Tuning a helical minibinder against a peptidase S26 domain protein

The target was a protein containing a peptidase S26 domain, from the family that includes the type I signal peptidases.

Target sequence: MALALTLIAGSLIALSVHQKVPAVVYNPSASAPLGYYRTLPATPLKWGDWVLVEAPDFARRLADSRGYLPANVPMIKAVAALAGDRICADGNRITINGTVAAVRLRIDHRGRPLPWWTGCRTLTNGEIFVLNRAAPSSFDGRYFGPMSRQSVLARLVHL

The starting design was a helical minibinder of 64 residues: MTERERREREIIARMHAYFAEIRRRARERGASPEALQHALQFFSLRFDPDDEDAFVAAIDFLPD

Folding the sequences together gives this model.
């Protein structure tokens, strides 16, 4: 009985992960390298990895209402900070371990205010911070802060 | 070339063909570039090579 329940639970988790994320995804958005990506398990992660993420609820709803991205579409972002890293937001600057990593804007392209966090945080083991550093207009952690590591649906490799 | 790489190329070729169809329908409907981008992202996450019938059906209900 216990072994069967363990196997069933493990199988359900594996099936859920497999059914949830296709083997290949496509990025039509210039905020990350365009084209097709191979999906891989979400662990382990390292700095610079591309990830498919489910943004925090408030960020998903805001992005949807403003036409950035539908609420039910995950984002493609890069891992910028992991457990033990210190992130700070001071004015327009986002720093990671004391080095400027991104600059943020007060308003979007339509003049609407963007979310704004301040202060410093050292990330815990269950946290991740994402930035598309090469994309000044990216709607990412510079506006919505760190997120749960469990929000990472897949690690991505550009094909 | 590995078997995984061969399968990926086959999947990409099929996705590319379906995305060409989505782009064609978007042009016919006069969809905005933003609406097209959102549709492509949405359908990229729904493509299942083992169940293309569900994917094709979803294309027929493409929102504006």
């Amino acid at each position: 009985m216990a072994l069967a329940l363990t196997l069933i639970a493990g199988s359900l988790i594996a099936l859920s992960v497999h059914q949830k994320v296709p083997a290949v995804v496509y990025n039509p958005s210039a905020s990350a390298p365009l084209g097709y990506y191979r999906t891989l398990p979400a662990t382990p992660l390292k700095w610079g990895d591309w990830v498919l993420v489910e943004a925090p609820d408030f960020a998903r709803r805001l992005a949807d209402s403003r036409g950035y991205l539908p609420a039910n579409v995950p984002m493609i972002k890069a891992v910028a900070a992991l457990a033990g890293d210190r992130i700070c937001a001071d004015g327009n600057r986002i720093t990671i371990n004391g080095t400027v990593a991104a600059v943020r804007l007060r308003i979007d392209h339509r003049g609407r205010p963007l979310p704004w966090w301040t202060g410093c945080r050292t990330l815990t083991n269950g946290e991740i911070f994402v930035l598309n550093r090469a994309a000044p207009s990216s709607f990412d952690g510079r506006y919505f802060g760190p997120m749960s590591r469990q929000s990472v649906l897949a690690r991505l490799v550009h094909l | 070339m590995t078997e995984r790489e061969r399968r990926e190329r086959e999947i990409i070729a099929r996705m590319h063909a379906y995305f060409a169809e989505i782009r064609r329908r978007a042009r016919e409907r006069g969809a905005s570039p933003e609406a097209l981008q959102h549709a492509l992202q949405f359908f990229s996450l729904r493509f299942d090579p083992d169940d293309e019938d569900a994917f094709v059906a979803a294309i027929d209900f493409l929102p504006d």

The site had two neighboring parts. Target strands carrying V24, Y26, Y36 and R38 faced the binder's first helix, while target loops around P28 and from G67 to P74 faced its second. All structures and all shifts in binding described here came from computation, and none was checked by experiment. Each mutant was made by substituting binder residues in the incumbent, the best design so far, and was compared with it.

1. I12Y with L40M was a far poorer predicted binder than the starting design. Binder I12 had rested on target Y36 and binder L40 on target P28, but the mutant could not be placed reliably on the target, so there were no new contacts to interpret. The starting design remained the incumbent.

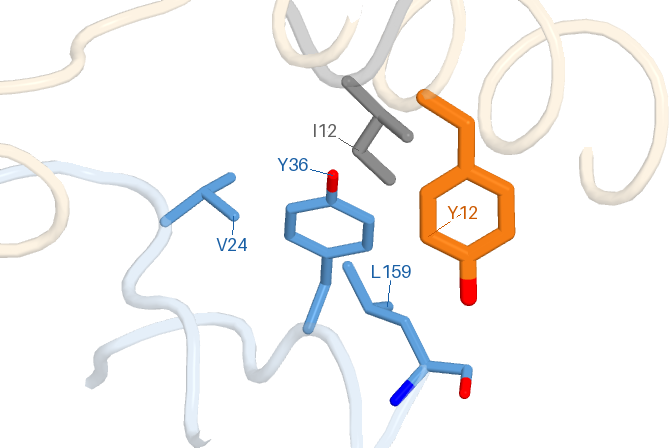
Binder substitution I12Y near target V24, Y36 and L159, with the old side chain in gray, the new one in orange and target residues in blue. These views use one predicted model apiece and draw its polar contacts as dashes; only those that persist from model to model count as bonds in the text.

2. M15F and H38L together lowered computed binding, and neither was kept. The phenylalanine touched target V24 and Y36, as the methionine had. Binder H38 had hydrogen-bonded to the backbone of target G67 and Y68, whereas leucine could only lie against target L69 and P70. The whole binder also shifted, which made the two effects hard to separate.

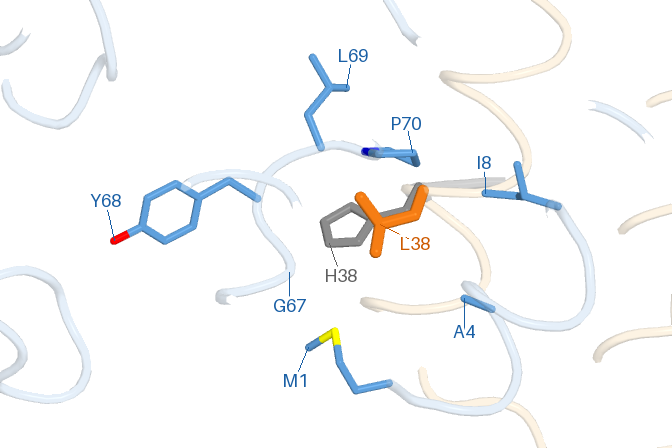
H38L with target G67, Y68, L69 and P70, the old binder overlaid on the new pose.

3. F19I plus R46L outperformed the starting design in silico and became the incumbent. In the first helix, isoleucine met the same target aromatics as phenylalanine, Y26 and Y36, perhaps fitting them more comfortably. In the second, R46 had only grazed target N72, and leucine found no lasting partner. Binder F61 gained contact with target P70, while binder L45 lost target V25. The credit could not be divided between the substitutions.

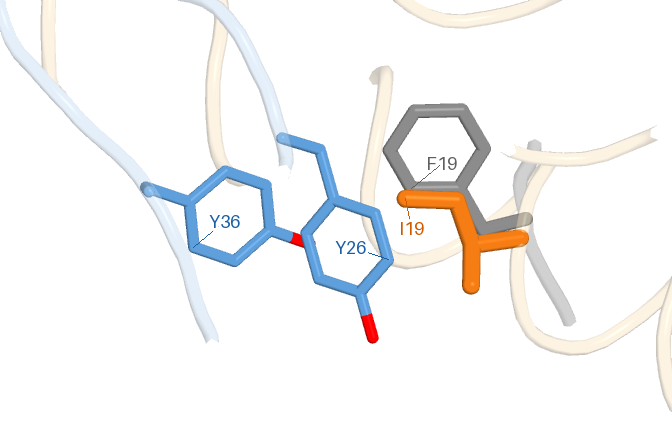
F19I beside target Y26 and Y36.

4. The mutant carrying E5W and Q41E was expected to reduce affinity, and was dropped. The tryptophan merely brushed target R38. Binder Q41 had lain against target P28 and L69, but glutamate kept only P28. A charge is costly to bury, so it may have been a poor match for these nonpolar neighbors.

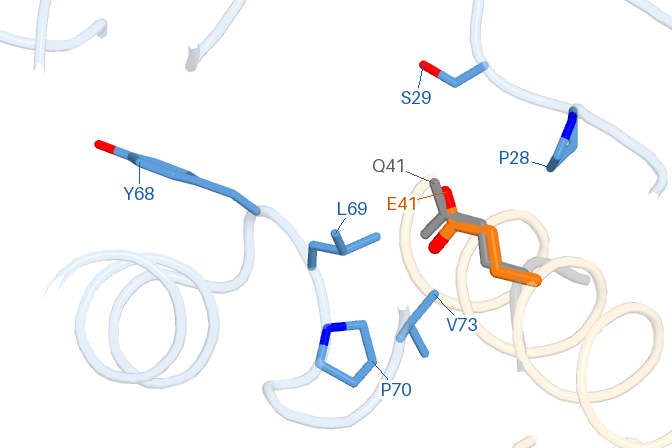
Q41E among target P28, S29, Y68, L69, P70 and V73.

5. With I19V and Q37Y, computed binding fell steeply and the incumbent stood. Valine, one carbon shorter than isoleucine, still reached target Y26 but no longer Y36. Tyrosine at 37 added target P28 to the existing contact with S29, yet next door binder H38 lost its hydrogen bond and packing with target Y68. The larger ring may have disturbed how the second helix sat on these loops.

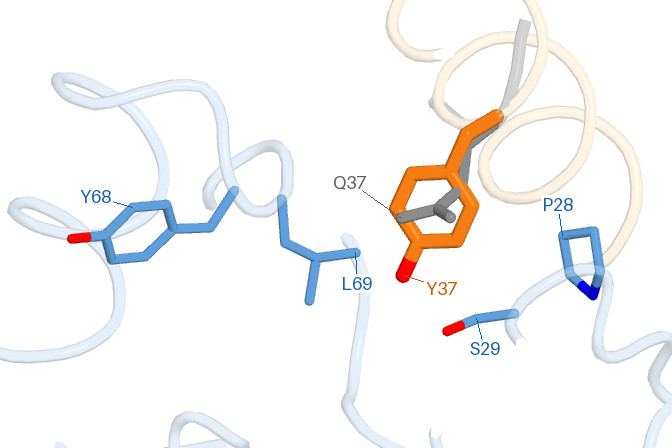
Q37Y near target P28, S29, Y68 and L69.

6. L40A combined with Q41M underperformed in silico and was set aside. Binder L40 had covered target Y26 and P28, and alanine retained only Y26. Methionine at 41 stayed on target P28 and traded L69 for V73 and I76. Its new hydrophobic contacts may not have made up for the smaller side chain beside it.

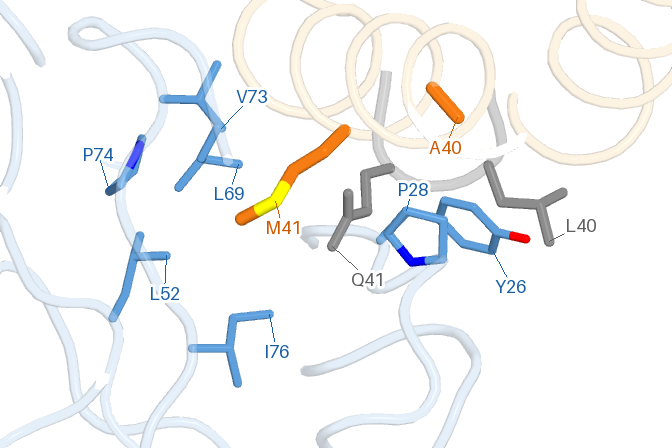
L40A and Q41M with target Y26, P28, L69, V73 and I76.

7. F42Y and I59L gave a better predicted binder, and both were carried forward. Binder F42 had only skimmed target N72 and V73, whereas tyrosine settled against V73. Position 59, in the third helix, had no stable contact with the target before or after. Closer packing at 42 was one plausible reason, and a change within the binder's own fold was another.

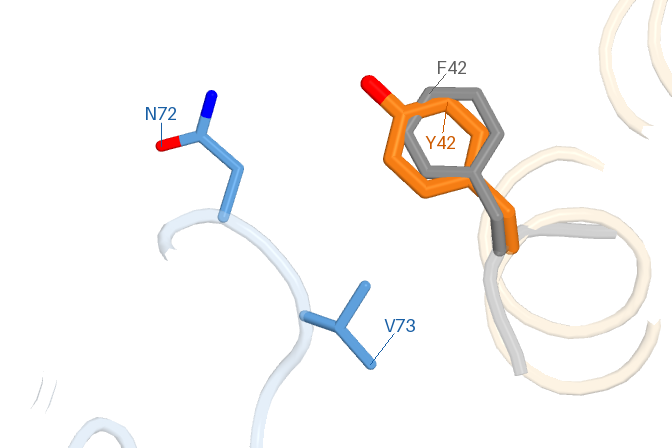
F42Y next to target N72 and V73.

8. I19F and L59I, which restored two starting residues, were expected to reduce affinity sharply, and were not adopted. Phenylalanine again touched target Y26 and Y36, and position 59 stayed clear of the target. Binder F61 lost target P70, though Q37 and Q41 gained contacts. These changes did not explain so large a drop, but the result suggested that I19, L59 or both had contributed to the earlier gains.

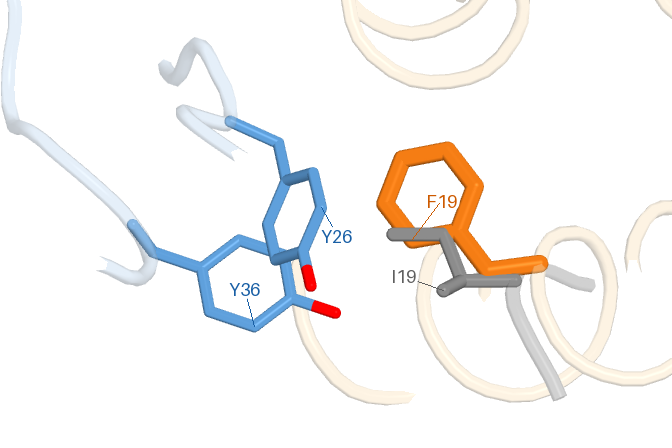
I19F beside target Y26 and Y36.

9. E8F paired with Y42I was a poorer predicted binder, leaving the incumbent in place. Binder E8 had formed a salt bridge with target R38. Phenylalanine lay against target V24, R38 and L159 but could not complement the arginine's charge. Isoleucine at 42 kept the contact with target V73, while binder H38 lost a hydrogen bond to the backbone of target Y68. The added packing may have been worth less than these polar interactions.

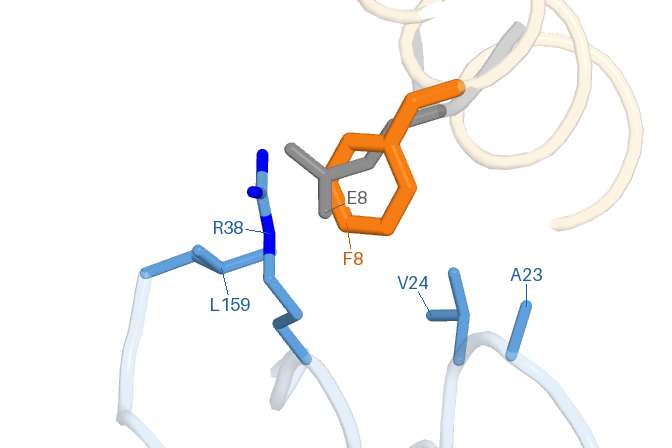
E8F with target A23, V24, R38 and L159.

10. Computed binding went far down with E8N and Q37E, so both were discarded. The short, neutral asparagine touched target V24 and gave up R38 altogether. Glutamate at 37 kept its contact with target S29 and added a hydrogen bond to it. Both replacements of binder E8 had thus removed the salt bridge and fared worse in silico, although each came with a second substitution.

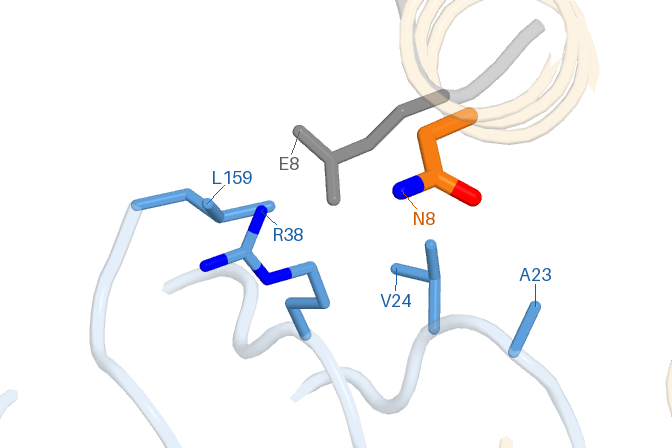
E8N with target A23, V24, R38 and L159.

11. H38Y together with S44G was expected to enhance affinity, and this mutant became the incumbent. Histidine had hydrogen-bonded to the backbone of target G67 and Y68. The longer tyrosine bonded instead to the side chain of target D64 and the backbone of D64 and L69, and it lay along the target loop from G67 to P70. At 44, glycine replaced serine's hydrogen bond to the backbone of target Y26 with one between the two backbones. Removing that side chain may have let the helix sit closer, since binder M15 and L45 both gained target V25 and binder Y42 gained target P70.

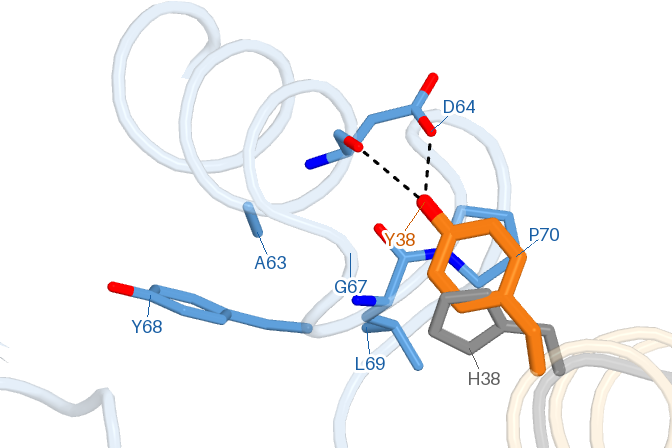
H38Y with target A63, D64, G67, Y68, L69 and P70.

12. I19W and L45F underperformed badly in silico and were rejected. Tryptophan kept target Y26 and Y36 and even hydrogen-bonded to Y36. Binder L45 had nestled among target V25, V73, P74 and I76, but phenylalanine lost V25 and I76 and picked up P22. Binder I12 and M15 also came off target V24. One or both rings were probably too bulky for places that branched aliphatic side chains had filled.

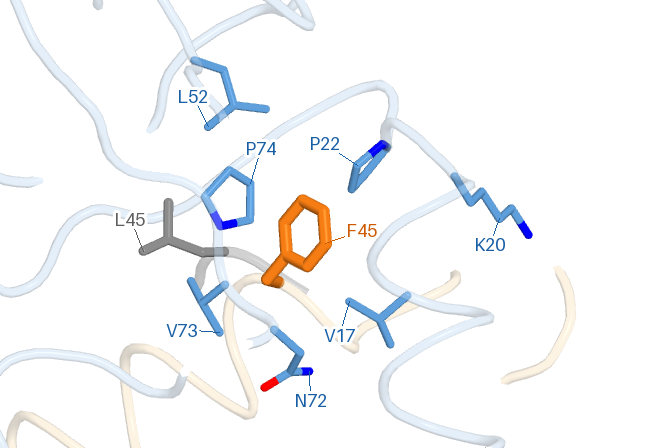
L45F near target K20, P22, L52, N72, V73 and P74.

13. The pair I12R and M15Y made a much poorer predicted binder, and the incumbent held. Arginine stayed on target Y36 but lost V24, bringing a charge to a largely nonpolar patch. Tyrosine kept methionine's partners, target V24, V25 and Y36, and added a hydrogen bond to the V24 backbone. Meanwhile binder I19 lost target Y36, and binder D48 lost its salt bridge with target K20. As with M15F, a rigid ring may have fitted less well than flexible methionine.

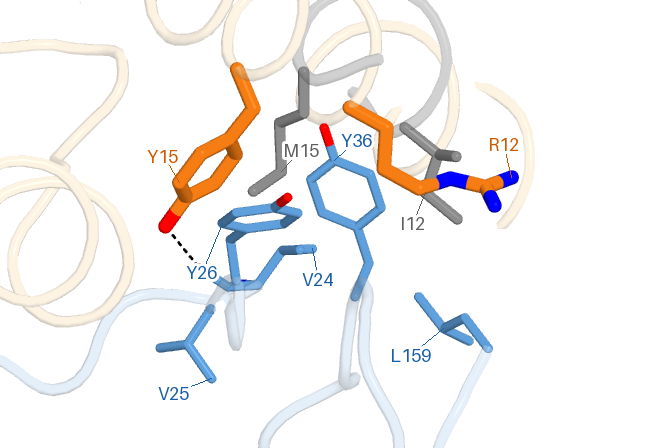
I12R and M15Y with target V24, V25, Y26, Y36 and L159.

14. I11V with F47Y left computed binding essentially unchanged and did not replace the incumbent. Valine in the first helix still reached target V24, and the loop residue at 47 only grazed target P22 in either form. The salt bridge between binder D48 and target K20 disappeared without an evident penalty, suggesting that it was dispensable.

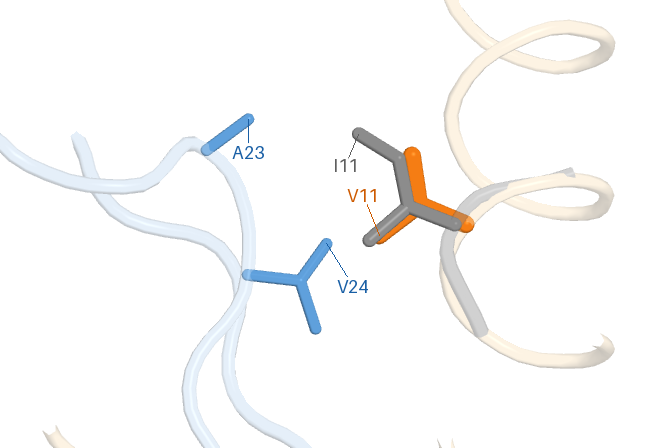
I11V next to target A23 and V24.

15. Y38F and G44I were expected to reduce affinity greatly, and went no further. Phenylalanine stayed against the target loop but lacked the tyrosine's hydrogen bonds to target D64 and L69. Isoleucine at 44 touched target Y26 and P28, at the expense of the backbone hydrogen bond with Y26. Binder M15 also lost target V24 and V25, as might happen if the new side chain wedged the binder away from the strand.

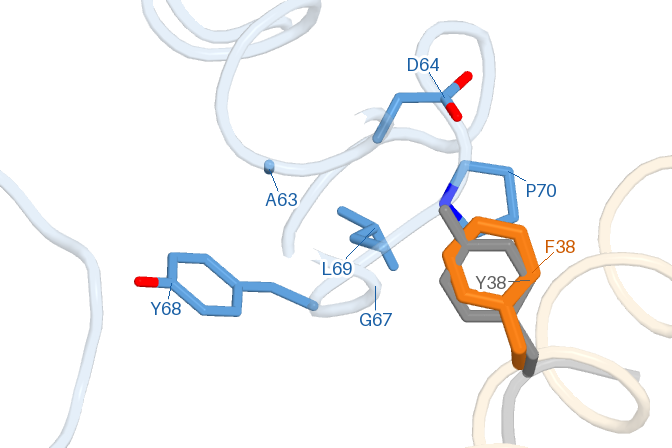
Y38F with target A63, D64, G67, Y68, L69 and P70.

16. I12T plus I19V performed on a par with the incumbent in silico, and the incumbent was retained. Threonine kept target Y36 but lost V24, and valine kept target Y26 but lost Y36. In possible compensation, binder M15 reached target Y26 and binder H16 hydrogen-bonded to target Y36. Valine's acceptability here cast suspicion on Q37Y in mutant 5, although the surrounding sequence had since changed.

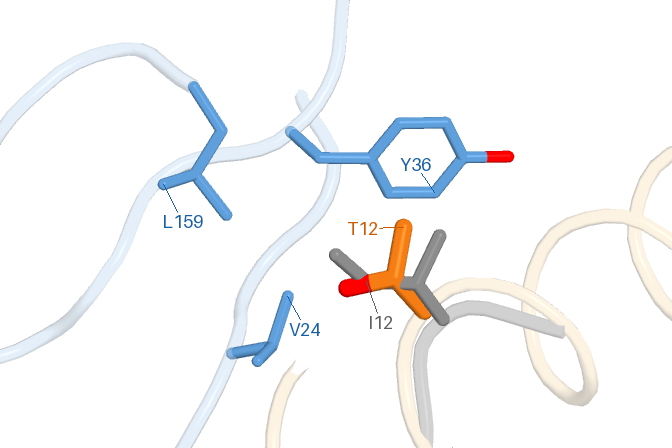
I12T near target V24, Y36 and L159.

17. Y38F and Q41M made little difference to computed binding and were not taken up. Phenylalanine lost the hydrogen bonds but packed along target D64 and G67 to P70. Methionine kept target P28 and L69 while giving up glutamine's hydrogen bond to the Y68 backbone. The ring at 38 therefore seemed to matter more than its hydroxyl. By inference, G44I was the likelier cause of the loss in mutant 15, and L40A of that in mutant 6.

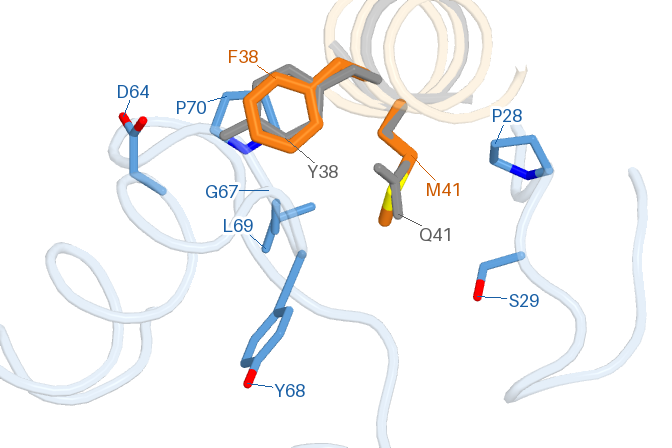
Y38F and Q41M with target P28, S29, D64, G67, Y68, L69 and P70.

The best design overall was mutant 11, which carried F19I, H38Y, F42Y, S44G, R46L and I59L. It was a far better predicted binder than the starting design, and its interface was modelled with confidence.

Final sequence: MTERERREREIIARMHAYIAEIRRRARERGASPEALQYALQYFGLLFDPDDEDAFVAALDFLPD

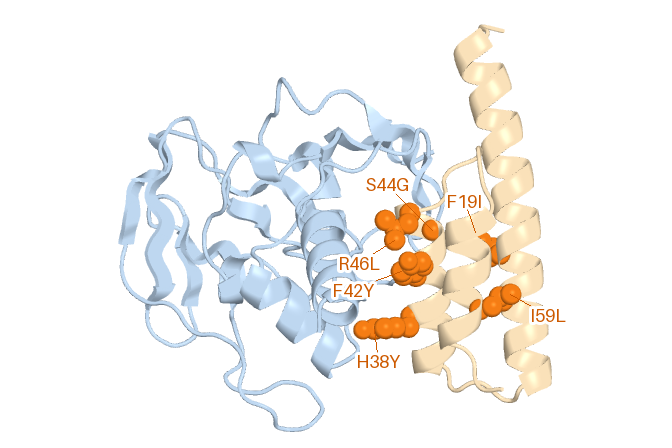
The final complex, with the target in pale blue, the binder in pale orange and side chains that differ from the start as orange spheres.

Because substitutions always came in pairs, the preferences at single positions remained inferences. On the binder's first helix, the predictions favored modest side chains over target V24, Y26 and Y36: isoleucine or valine at 11 and 19, isoleucine or threonine at 12, and methionine at 15. They also favored glutamate at 8, paired with target R38.

On the second helix, the predictions favored tyrosine or phenylalanine at 38 along the target's G67 to P70 loop, and glycine at 44 against the target's Y26 backbone. Around these, they favored leucine at 40 and glutamine or methionine at 41 on target P28, tyrosine at 42 on target P70 and V73, and leucine at 45 among target V25, V73, P74 and I76. Leucines at 46 and 59 accompanied predicted gains without a clear role.

The changes to avoid, going by the predictions, were aromatic rings at binder positions 12, 15, 19, 37 and 45, a bulky side chain at 44, new charges at 12, 37 or 41, and loss of the acid at 8. In these models, extra contacts often came with weaker binding, and a close fit of both helices appeared to count for more.